The target was the catalytic domain of an L,D-transpeptidase, from a family of enzymes that cross-link the bacterial cell wall. Its site combined short stretches of strand with several loops, offering a mix of nonpolar, aromatic and charged side chains.

Target sequence: MTKYVNDNKIKSPTSFLLTTDLKAKQTYVFEDNKGTWKELYRWPSTIGAPVTPTITGTFHISGRKPSFGTDRYQVKHATRIKDGYYYHSVLYDPSGVRIIDDRLGEALSHGCIRLAPEHAKWIYDNILDGTTVLIH

The starting design was a helical minibinder of 93 residues: GSLSSAEALKIIKNFAAKVSALIKKLSGDIAKKLKKEVKAVKKAMKSKKALLAAEKLVKAIHKLYMKTEGDENKDILDEILDLGIDFYDKMLR

This is the structural model for those sequences.
């Protein structure tokens, strides 16, 4: 991933670049280091199931929600990629107290990218709107 | 996975029935759009194209789900997608 984003001179209007590799089921955080993208983090990720795939392409972060859910579950620290596609936590019960599904590295979701709670929170807290997201 | 033709048809029939019940809870234009796709699945039960029709229905629901914001319709679409993922998993076995 690091070689790819630097060889292709991927641009981000902020100091960070997010990428998600759908085959490897990993999300990368790159930080600008004097015009070169340096890998800061690499996190296992759950992505969309085959019939409900995660979108591919280049996007820009566009808002966030502290949580969202249904009467069956809640997710936390949601950071929007595009439309209904978010980075967010693993699944909690509807009250947000207990984790009910912590599976990562799998293709299980409705299309959002699930991360460990601390990783979803890190993006939520540190990634500014406009930051480039590359999903492939 | 080897499913007999009878087993596959039973899985598709059960999926279509559950989706039909949940679609009745939807309101507005979303309900109208999805009624057509459910009818296509029911008609396809009489042909070799039942699986393709069911997949098309799940993809249509997914597209609407990703465009729908925080209301009762989104919650209903979310539940239908869980059924769709489960259906797809059963059909691949």
């Amino acid at each position: 991933m690091t070689k790819y984003v630097n060889d292709n001179k991927i641009k981000s209007p902020t100091s960070f670049l997010l990428t998600t590799d759908l085959k490897a089921k990993q999300t990368y955080v790159f930080e600008d280091n004097k015009g070169t993208w340096k890998e800061l983090y690499r996190w296992p990720s759950t992505i969309g199931a085959p019939v409900t795939p995660t979108i591919t392409g280049t996007f820009h972060i566009s808002g966030r929600k502290p949580s969202f859910g249904t009467d069956r579950y809640q997710v936390k620290h949601a950071t929007r990629i595009k439309d209904g596609y978010y980075y967010h936590s693993v699944l909690y019960d509807p009250s947000g107290v207990r984790i009910i599904d912590d599976r990562l590295g799998e293709a299980l979701s409705h299309g959002c990218i699930r991360l460990a709670p601390e990783h979803a929170k890190w993006i939520y807290d540190n990634i500014l709107d406009g930051t480039t997201v590359l999903i492939h | 996975g080897s499913l007999s033709s009878a087993e596959a048809l039973k899985i598709i029939k059960n999926f279509a029935a559950k989706v039909s019940a949940l679609i009745k809870k939807l309101s507005g234009d979303i309900a109208k759009k999805l009624k057509k796709e459910v009818k296509a699945v029911k008609k396809a039960m009489k042909s070799k194209k039942a699986l393709l029709a069911a997949e098309k229905l799940v993809k249509a629901i997914h597209k609407l789900y990703m465009k729908t914001e925080g209301d009762e319709n989104k919650d209903i679409l979310d539940e239908i997608l869980d059924l769709g993922i489960d259906f797809y998993d059963k059909m691949l076995r």

All structures and outcomes here came from computation, and no experiment supports them.

The binder met the target with helices 3 and 4 and their connecting loop. Its Val58, His62, Ile85 and Tyr88 lay against the target loop from Ala49 to Pro53. Its His62, Tyr65, Asp78, Leu81 and Asp82 surrounded the target's His110, while Met66 rested on the target's Gly84, Tyr85 and Gly111. Each design below was compared with its parent, the best design up to that point.

## Design 1: Early in helix 4

Lys74 to Tyr and Asp75 to Asn were together predicted to strengthen binding. The lysine had only grazed the target's Gly84, whereas the tyrosine lay against the target's Thr70, which position 75 also continued to touch. Elsewhere, binder Tyr65 gained a hydrogen bond to target His110, and binder Glu69 settled against target Tyr86. A closer overall fit may explain the gain, though neither change was tested alone. This design became the parent.

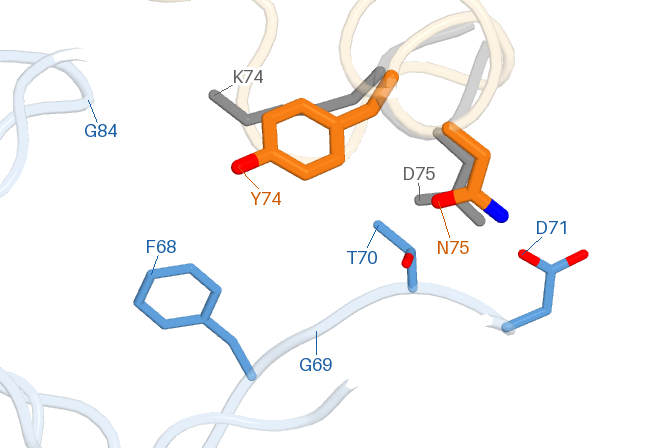
Lys74 to Tyr and Asp75 to Asn, with old side chains in gray, new ones in orange, and target residues including Thr70 and Gly84 in blue. Here and below, any dashes link polar atoms that lie close in one sampled model; only those that persist from model to model count as bonds in the text.

## Design 2: Positions 58 and 92

Val58 to Ile in helix 3, with Leu92 to Asn in helix 4, left predicted binding about the same. The larger isoleucine touched the target's Val51 just as valine had, and position 92 made no lasting contact in either form. The parent was kept.

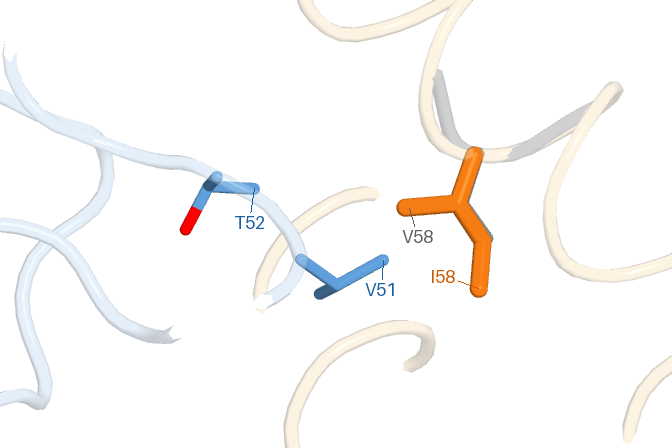
Val58 to Ile beside the target's Val51 and Thr52.

## Design 3: Positions 66 and 81

With Met66 to Phe in helix 3 and Leu81 to Ser in helix 4, the design was expected to be a far weaker binder. Methionine had fitted against the target's Gly84, Tyr85 and Gly111, and leucine against its His110. The new binder could not be placed reliably, so its contacts were unknown. A rigid ring may not fit where flexible methionine did, and serine offers little nonpolar surface. Both changes were dropped.

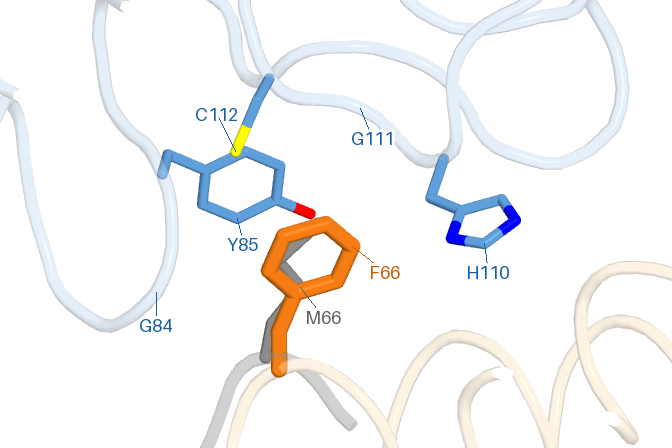
Met66 to Phe among the target's Gly84, Tyr85, His110 and Gly111.

## Design 4: Branched side chains in helix 3

Ala53 to Val and Glu55 to Ile gave a design that was superior by the score. Neither position had held steady contact with the target, and afterward only Ile55 brushed its Val51. However, binder Lys59 now leaned on that valine, and binder Tyr88 picked up contact with target Pro50. The benefit may have been indirect, through better seating against this nonpolar loop. Both changes entered the new parent.

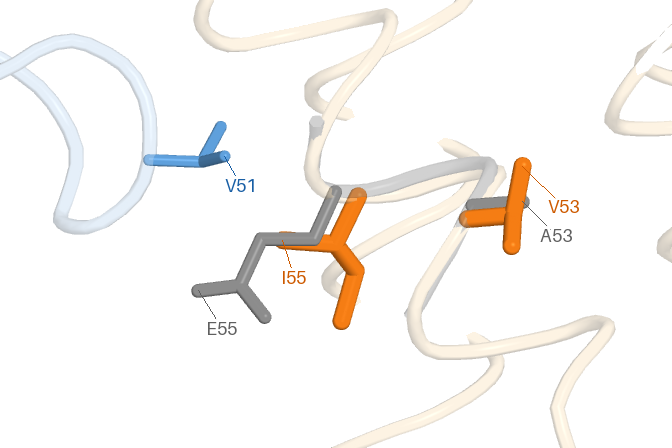
Ala53 to Val and Glu55 to Ile, shown with the target's Val51.

## Design 5: Positions 2 and 58

Pairing Ser2 to Gly, near the binder's amino terminus, with Val58 to Ile made no real difference to the score. Position 2 had no steady contact. Isoleucine again met the target's Val51, while binder Lys59 slipped off it, so the extra carbon seemed to offer nothing. Neither change was retained.

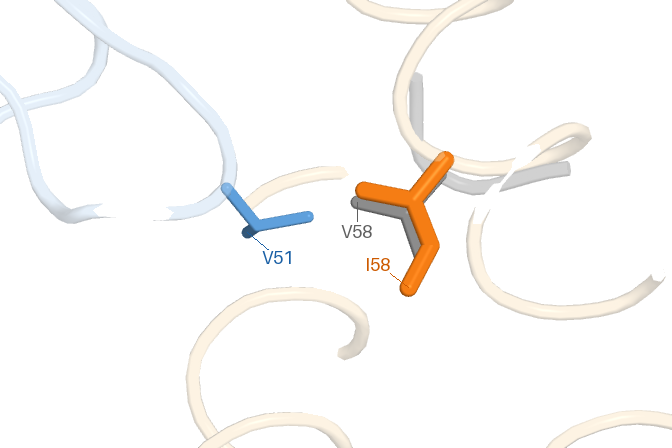
Val58 to Ile next to the target's Val51.

## Design 6: Positions 62 and 81

His62 to Trp in helix 3 and Leu81 to Thr were predicted to weaken binding and were discarded. Tryptophan kept histidine's contacts with the target's Thr52 and Pro53 and its hydrogen bond to the backbone of target His110, a residue that threonine also still touched. Binder Met66, however, lost its backbone hydrogen bond to target Gly84 and its contacts with target His110 and Gly111. The altered side-chain sizes may have nudged helix 3 out of place.

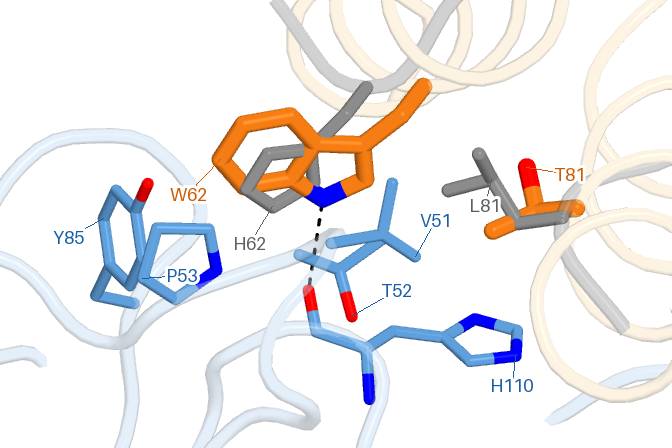
His62 to Trp and Leu81 to Thr near the target's Thr52, Pro53 and His110.

## Design 7: Two charged positions

The parent stayed in place after Glu69 to Asp in the connecting loop and Asp78 to Arg in helix 4 proved far inferior by the score. Asp78 had formed a salt bridge with the target's Arg72 and hydrogen bonds with its Tyr73 and His110. Arginine stayed in contact but made none of these bonds, and probably suffered from facing another positive charge. The shorter Asp69 kept a salt bridge to target Lys65 but lost the one to target Arg80.

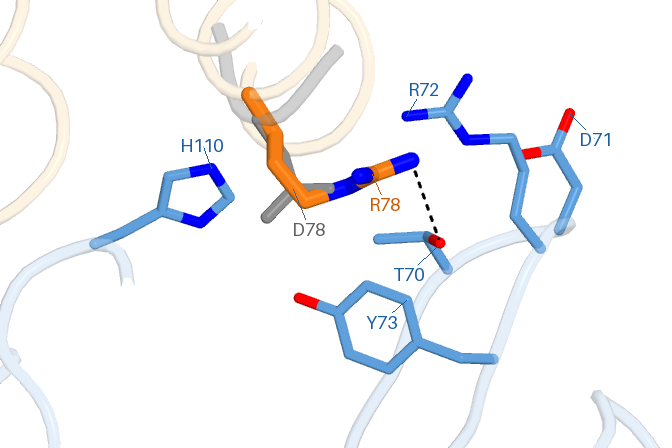
Asp78 to Arg facing the target's Thr70, Arg72, Tyr73 and His110.

## Design 8: Positions 59 and 69

Predicted binding held steady with Lys59 to Leu in helix 3 and Glu69 to Gln. Leucine took over lysine's contact with the target's Val51. Glutamine gave up the salt bridges to the target's Lys65 and Arg80 but hydrogen-bonded to its Lys65 and Tyr86, suggesting that a neutral polar group could serve here. The parent was unchanged.

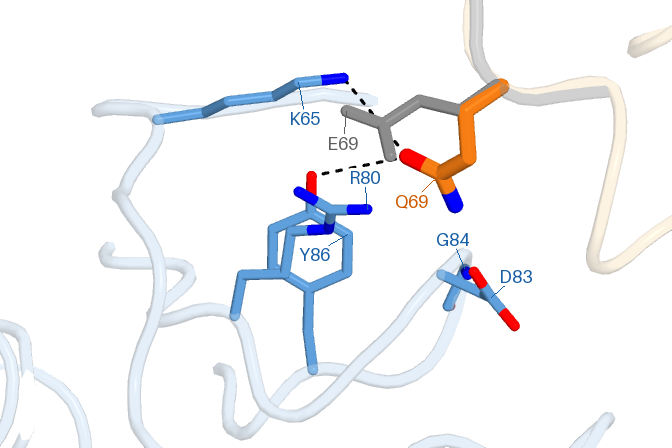
Glu69 to Gln with the target's Lys65, Arg80 and Tyr86.

## Design 9: The middle of helix 4

Asp82 to Tyr and Gly84 to Ser yielded a design expected to bind about as well as the parent, which it did not replace. Tyrosine traded a salt bridge to target Arg72 and a hydrogen bond to target His110 for packing against both and against target Tyr73. Binder Glu79 gained a salt bridge to that arginine, perhaps compensating. The binder's position 84 still only skimmed target Val51.

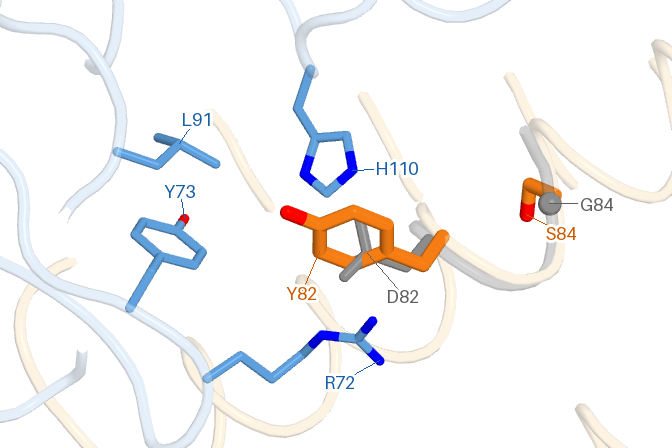
Asp82 to Tyr and Gly84 to Ser on the binder, with the target's Arg72, Tyr73 and His110.

## Design 10: Two tyrosines

A weaker binder was expected from Tyr65 to Phe in helix 3 and Tyr88 to Asn in helix 4, and neither was kept. Phenylalanine still lay against the target's His110 but lacked the hydroxyl to hydrogen-bond with it. The small, polar asparagine reached target Val51 but no longer covered target Pro50. This pair alone could not show which loss mattered.

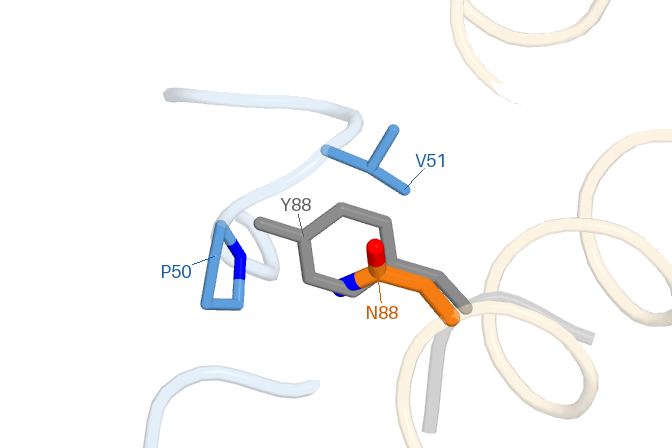
Tyr88 to Asn beside the target's Pro50 and Val51.

## Design 11: Positions 22 and 90

Leu22 to Lys in helix 1 and Lys90 to Glu in helix 4 were neutral by the score. Neither position had a stable contact with the target before or after, which probably explains why their new charges mattered little. The parent carried on.

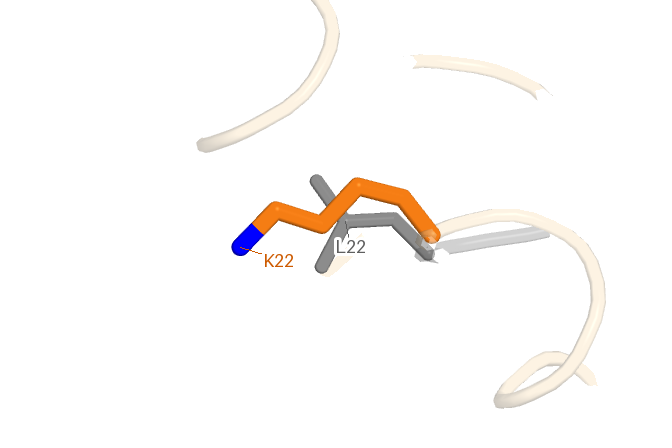
Leu22 to Lys, with no target residue near enough to be drawn.

## Design 12: Positions 65 and 79

Combined with Glu79 to Tyr in helix 4, Tyr65 to Phe left predicted binding essentially unchanged, and the pair was not adopted. Position 79 touched the target's Arg72 either way, and phenylalanine again met target His110 without a hydrogen bond. The hydroxyl therefore looked dispensable, making Tyr88 to Asn the likelier cause of the decline in design 10.

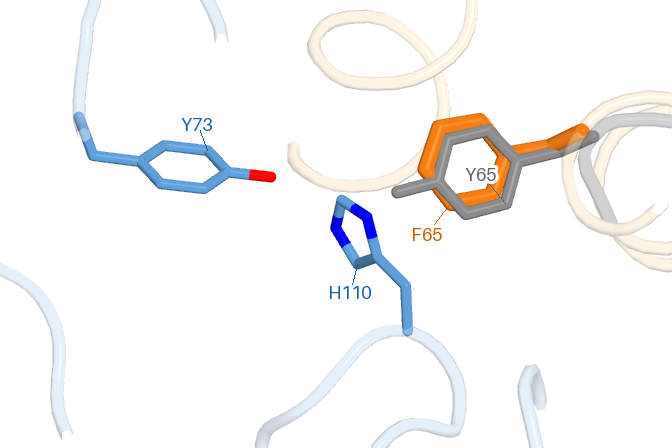
Tyr65 to Phe near the target's Tyr73 and His110.

## Design 13: Positions 65 and 69

Tyr65 to Met with Glu69 to Lys was inferior by the score and went no further. Methionine hardly reached the target's His110. Lysine lost glutamate's hold on the target's Lys65, Arg80 and Tyr86, plausibly because that positive patch repelled it. Binder Met66 also drew away from target His110 and Gly111.

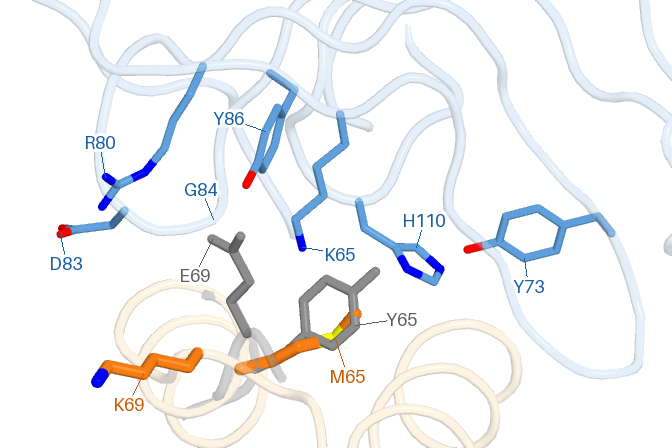
Tyr65 to Met and Glu69 to Lys with the target's Lys65, Arg80, Tyr86 and His110.

## Design 14: One helical turn apart

His62 to Glu and Tyr65 to Trp were predicted to weaken binding greatly. Glutamate kept contact with target Thr52 and found a hydrogen bond to target Tyr85, but lost target Pro53 and the bond to the backbone of target His110. Tryptophan still touched that histidine, while binder Met66 parted from it and from target Gly111. Losing one ring and enlarging another may have disrupted a close fit. The parent remained.

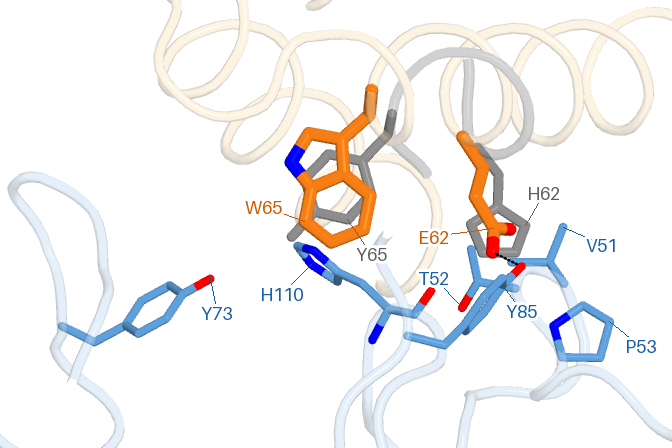
His62 to Glu and Tyr65 to Trp around the target's Thr52, Pro53, Tyr85 and His110.

## Design 15: The ends of helix 4

The score was much the same after Asn73 to Gln and Leu92 to Asn, so neither was carried forward. Both positions lacked steady target contact throughout. Binder Glu69 lost its salt bridge to target Arg80 and its hydrogen bond to target Tyr86, another hint that it did not need every partner.

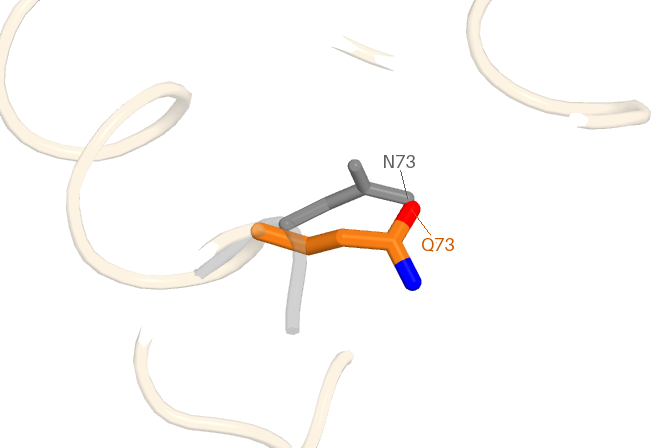
Asn73 to Gln, with no target residue close enough to show.

## Design 16: Positions 62 and 78

The design with His62 to Ser and Asp78 to Asn was expected to be a weaker binder and was set aside. Serine touched only target Thr52, giving up target Pro53 and the hydrogen bond to the target backbone. Asparagine still hydrogen-bonded to the target's Arg72, Tyr73 and His110, but being neutral it made no salt bridge. The missing ring, the missing charge or both could have been responsible.

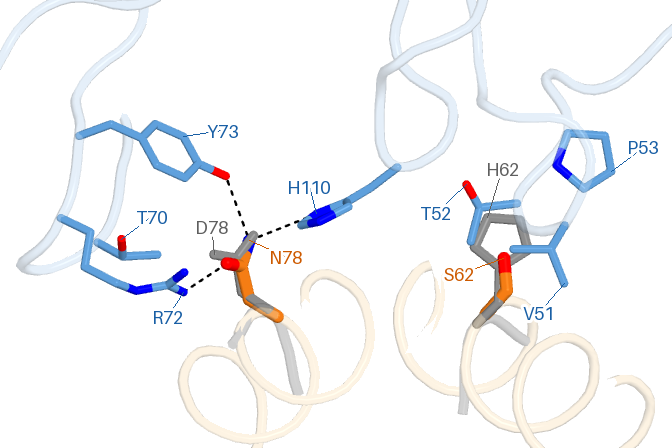
His62 to Ser and Asp78 to Asn with the target's Thr52, Pro53, Arg72, Tyr73 and His110.

## Design 17: Positions 66 and 69

Predicted binding weakened sharply with Met66 to Ala and Glu69 to Arg, and both were rejected. Alanine kept the backbone hydrogen bond to target Gly84 but packed only against target Tyr85, apparently too short to fill methionine's space. Arginine found contacts with the target's Phe68 and Gly84 and still touched its Tyr86, yet lost the salt bridges to its Lys65 and Arg80, as a charge reversal would suggest.

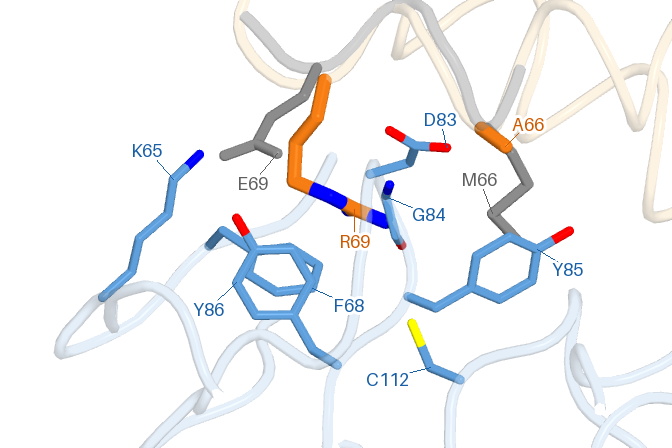
Met66 to Ala and Glu69 to Arg near the target's Lys65, Phe68, Gly84, Tyr85 and Tyr86.

## Design 18: Positions 65 and 84

Tyr65 to Val and Gly84 to Lys made a design far inferior by the score, leaving the parent as it was. Valine lost hold of target His110. The new lysine hydrogen-bonded to the backbone of target Val51, but binder Val58 and Lys59 both came off that residue. Removing the ring may have left a gap, while the long lysine may have disturbed the fit against the loop.

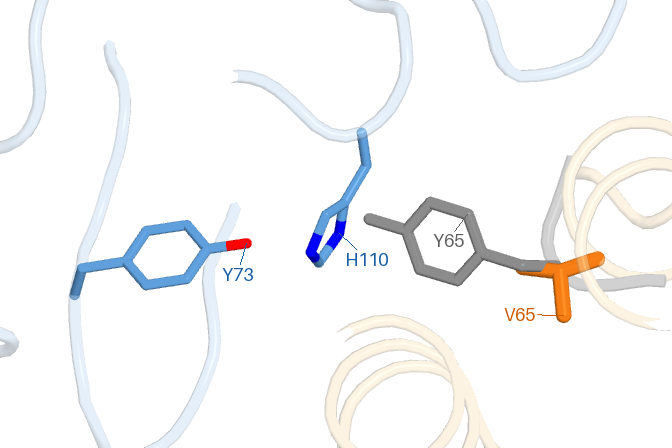
Tyr65 to Val, shown with the target's Tyr73 and His110.

## Design 19: Positions 78 and 85

Asp78 to Ser and Ile85 to Val, both in helix 4, were predicted to weaken binding and were not kept. Serine only grazed the target's Thr70, Tyr73 and His110, with none of aspartate's hydrogen bonds or its salt bridge. Valine held on to target Ala49 but lost target Thr52. Both side chains seemed too short for their predecessors' roles.

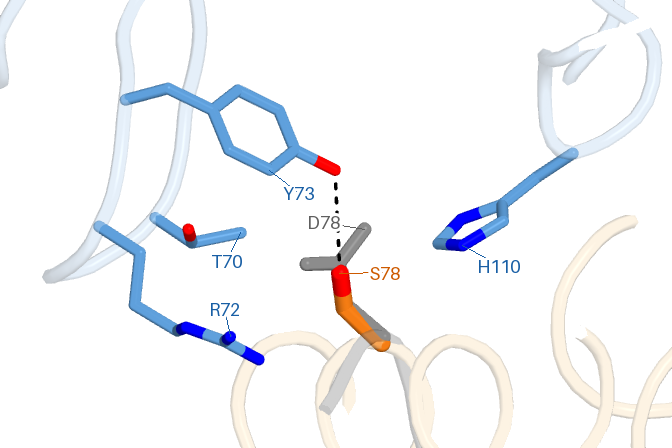
Asp78 to Ser opposite the target's Thr70, Arg72, Tyr73 and His110.

## What the predictions favored

The best design overall was design 4, which carried Ala53 to Val, Glu55 to Ile, Lys74 to Tyr and Asp75 to Asn. It was expected to be a stronger binder than the starting design, and its interface was modelled with confidence.

Final sequence: GSLSSAEALKIIKNFAAKVSALIKKLSGDIAKKLKKEVKAVKKAMKSKKALLVAIKLVKAIHKLYMKTEGDENYNILDEILDLGIDFYDKMLR

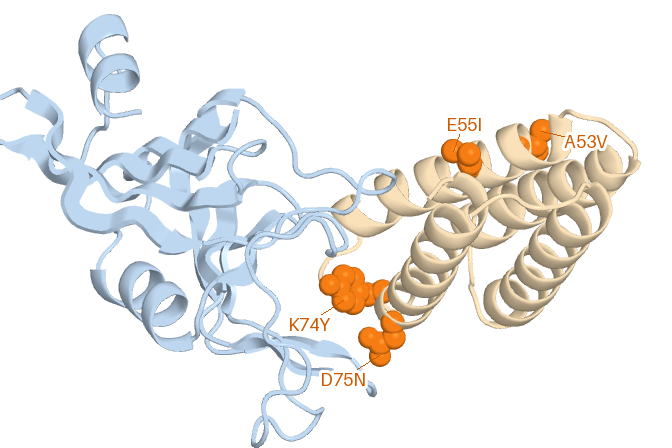
The final complex, with the target in pale blue, the binder in pale orange and side chains that differ from the start as orange spheres.

The gains came at the margins of the interface and left its central residues intact. Because changes always came in pairs, the preferences of single positions remain inferences.

Around the target's His110, the predictions favored histidine at binder position 62, a tyrosine or phenylalanine ring at 65, flexible methionine at 66 and leucine at 81. At 78 they favored aspartate, which could pair with target Arg72 while hydrogen-bonding to target Tyr73 and His110. Position 69 suited glutamate or glutamine, facing the target's Lys65 and Tyr86. Along the target loop from Ala49 to Pro53, they favored nonpolar cover from valine or isoleucine at 58, isoleucine at 85 and tyrosine's ring at 88. Positions 79 and 82 were more forgiving, each accepting tyrosine.

The predictions disfavored designs that put a positive charge at 69 or 78, removed the acid at 78, replaced His62 or Met66, made position 81 small and polar, or took the aromatic ring from 65 or 88.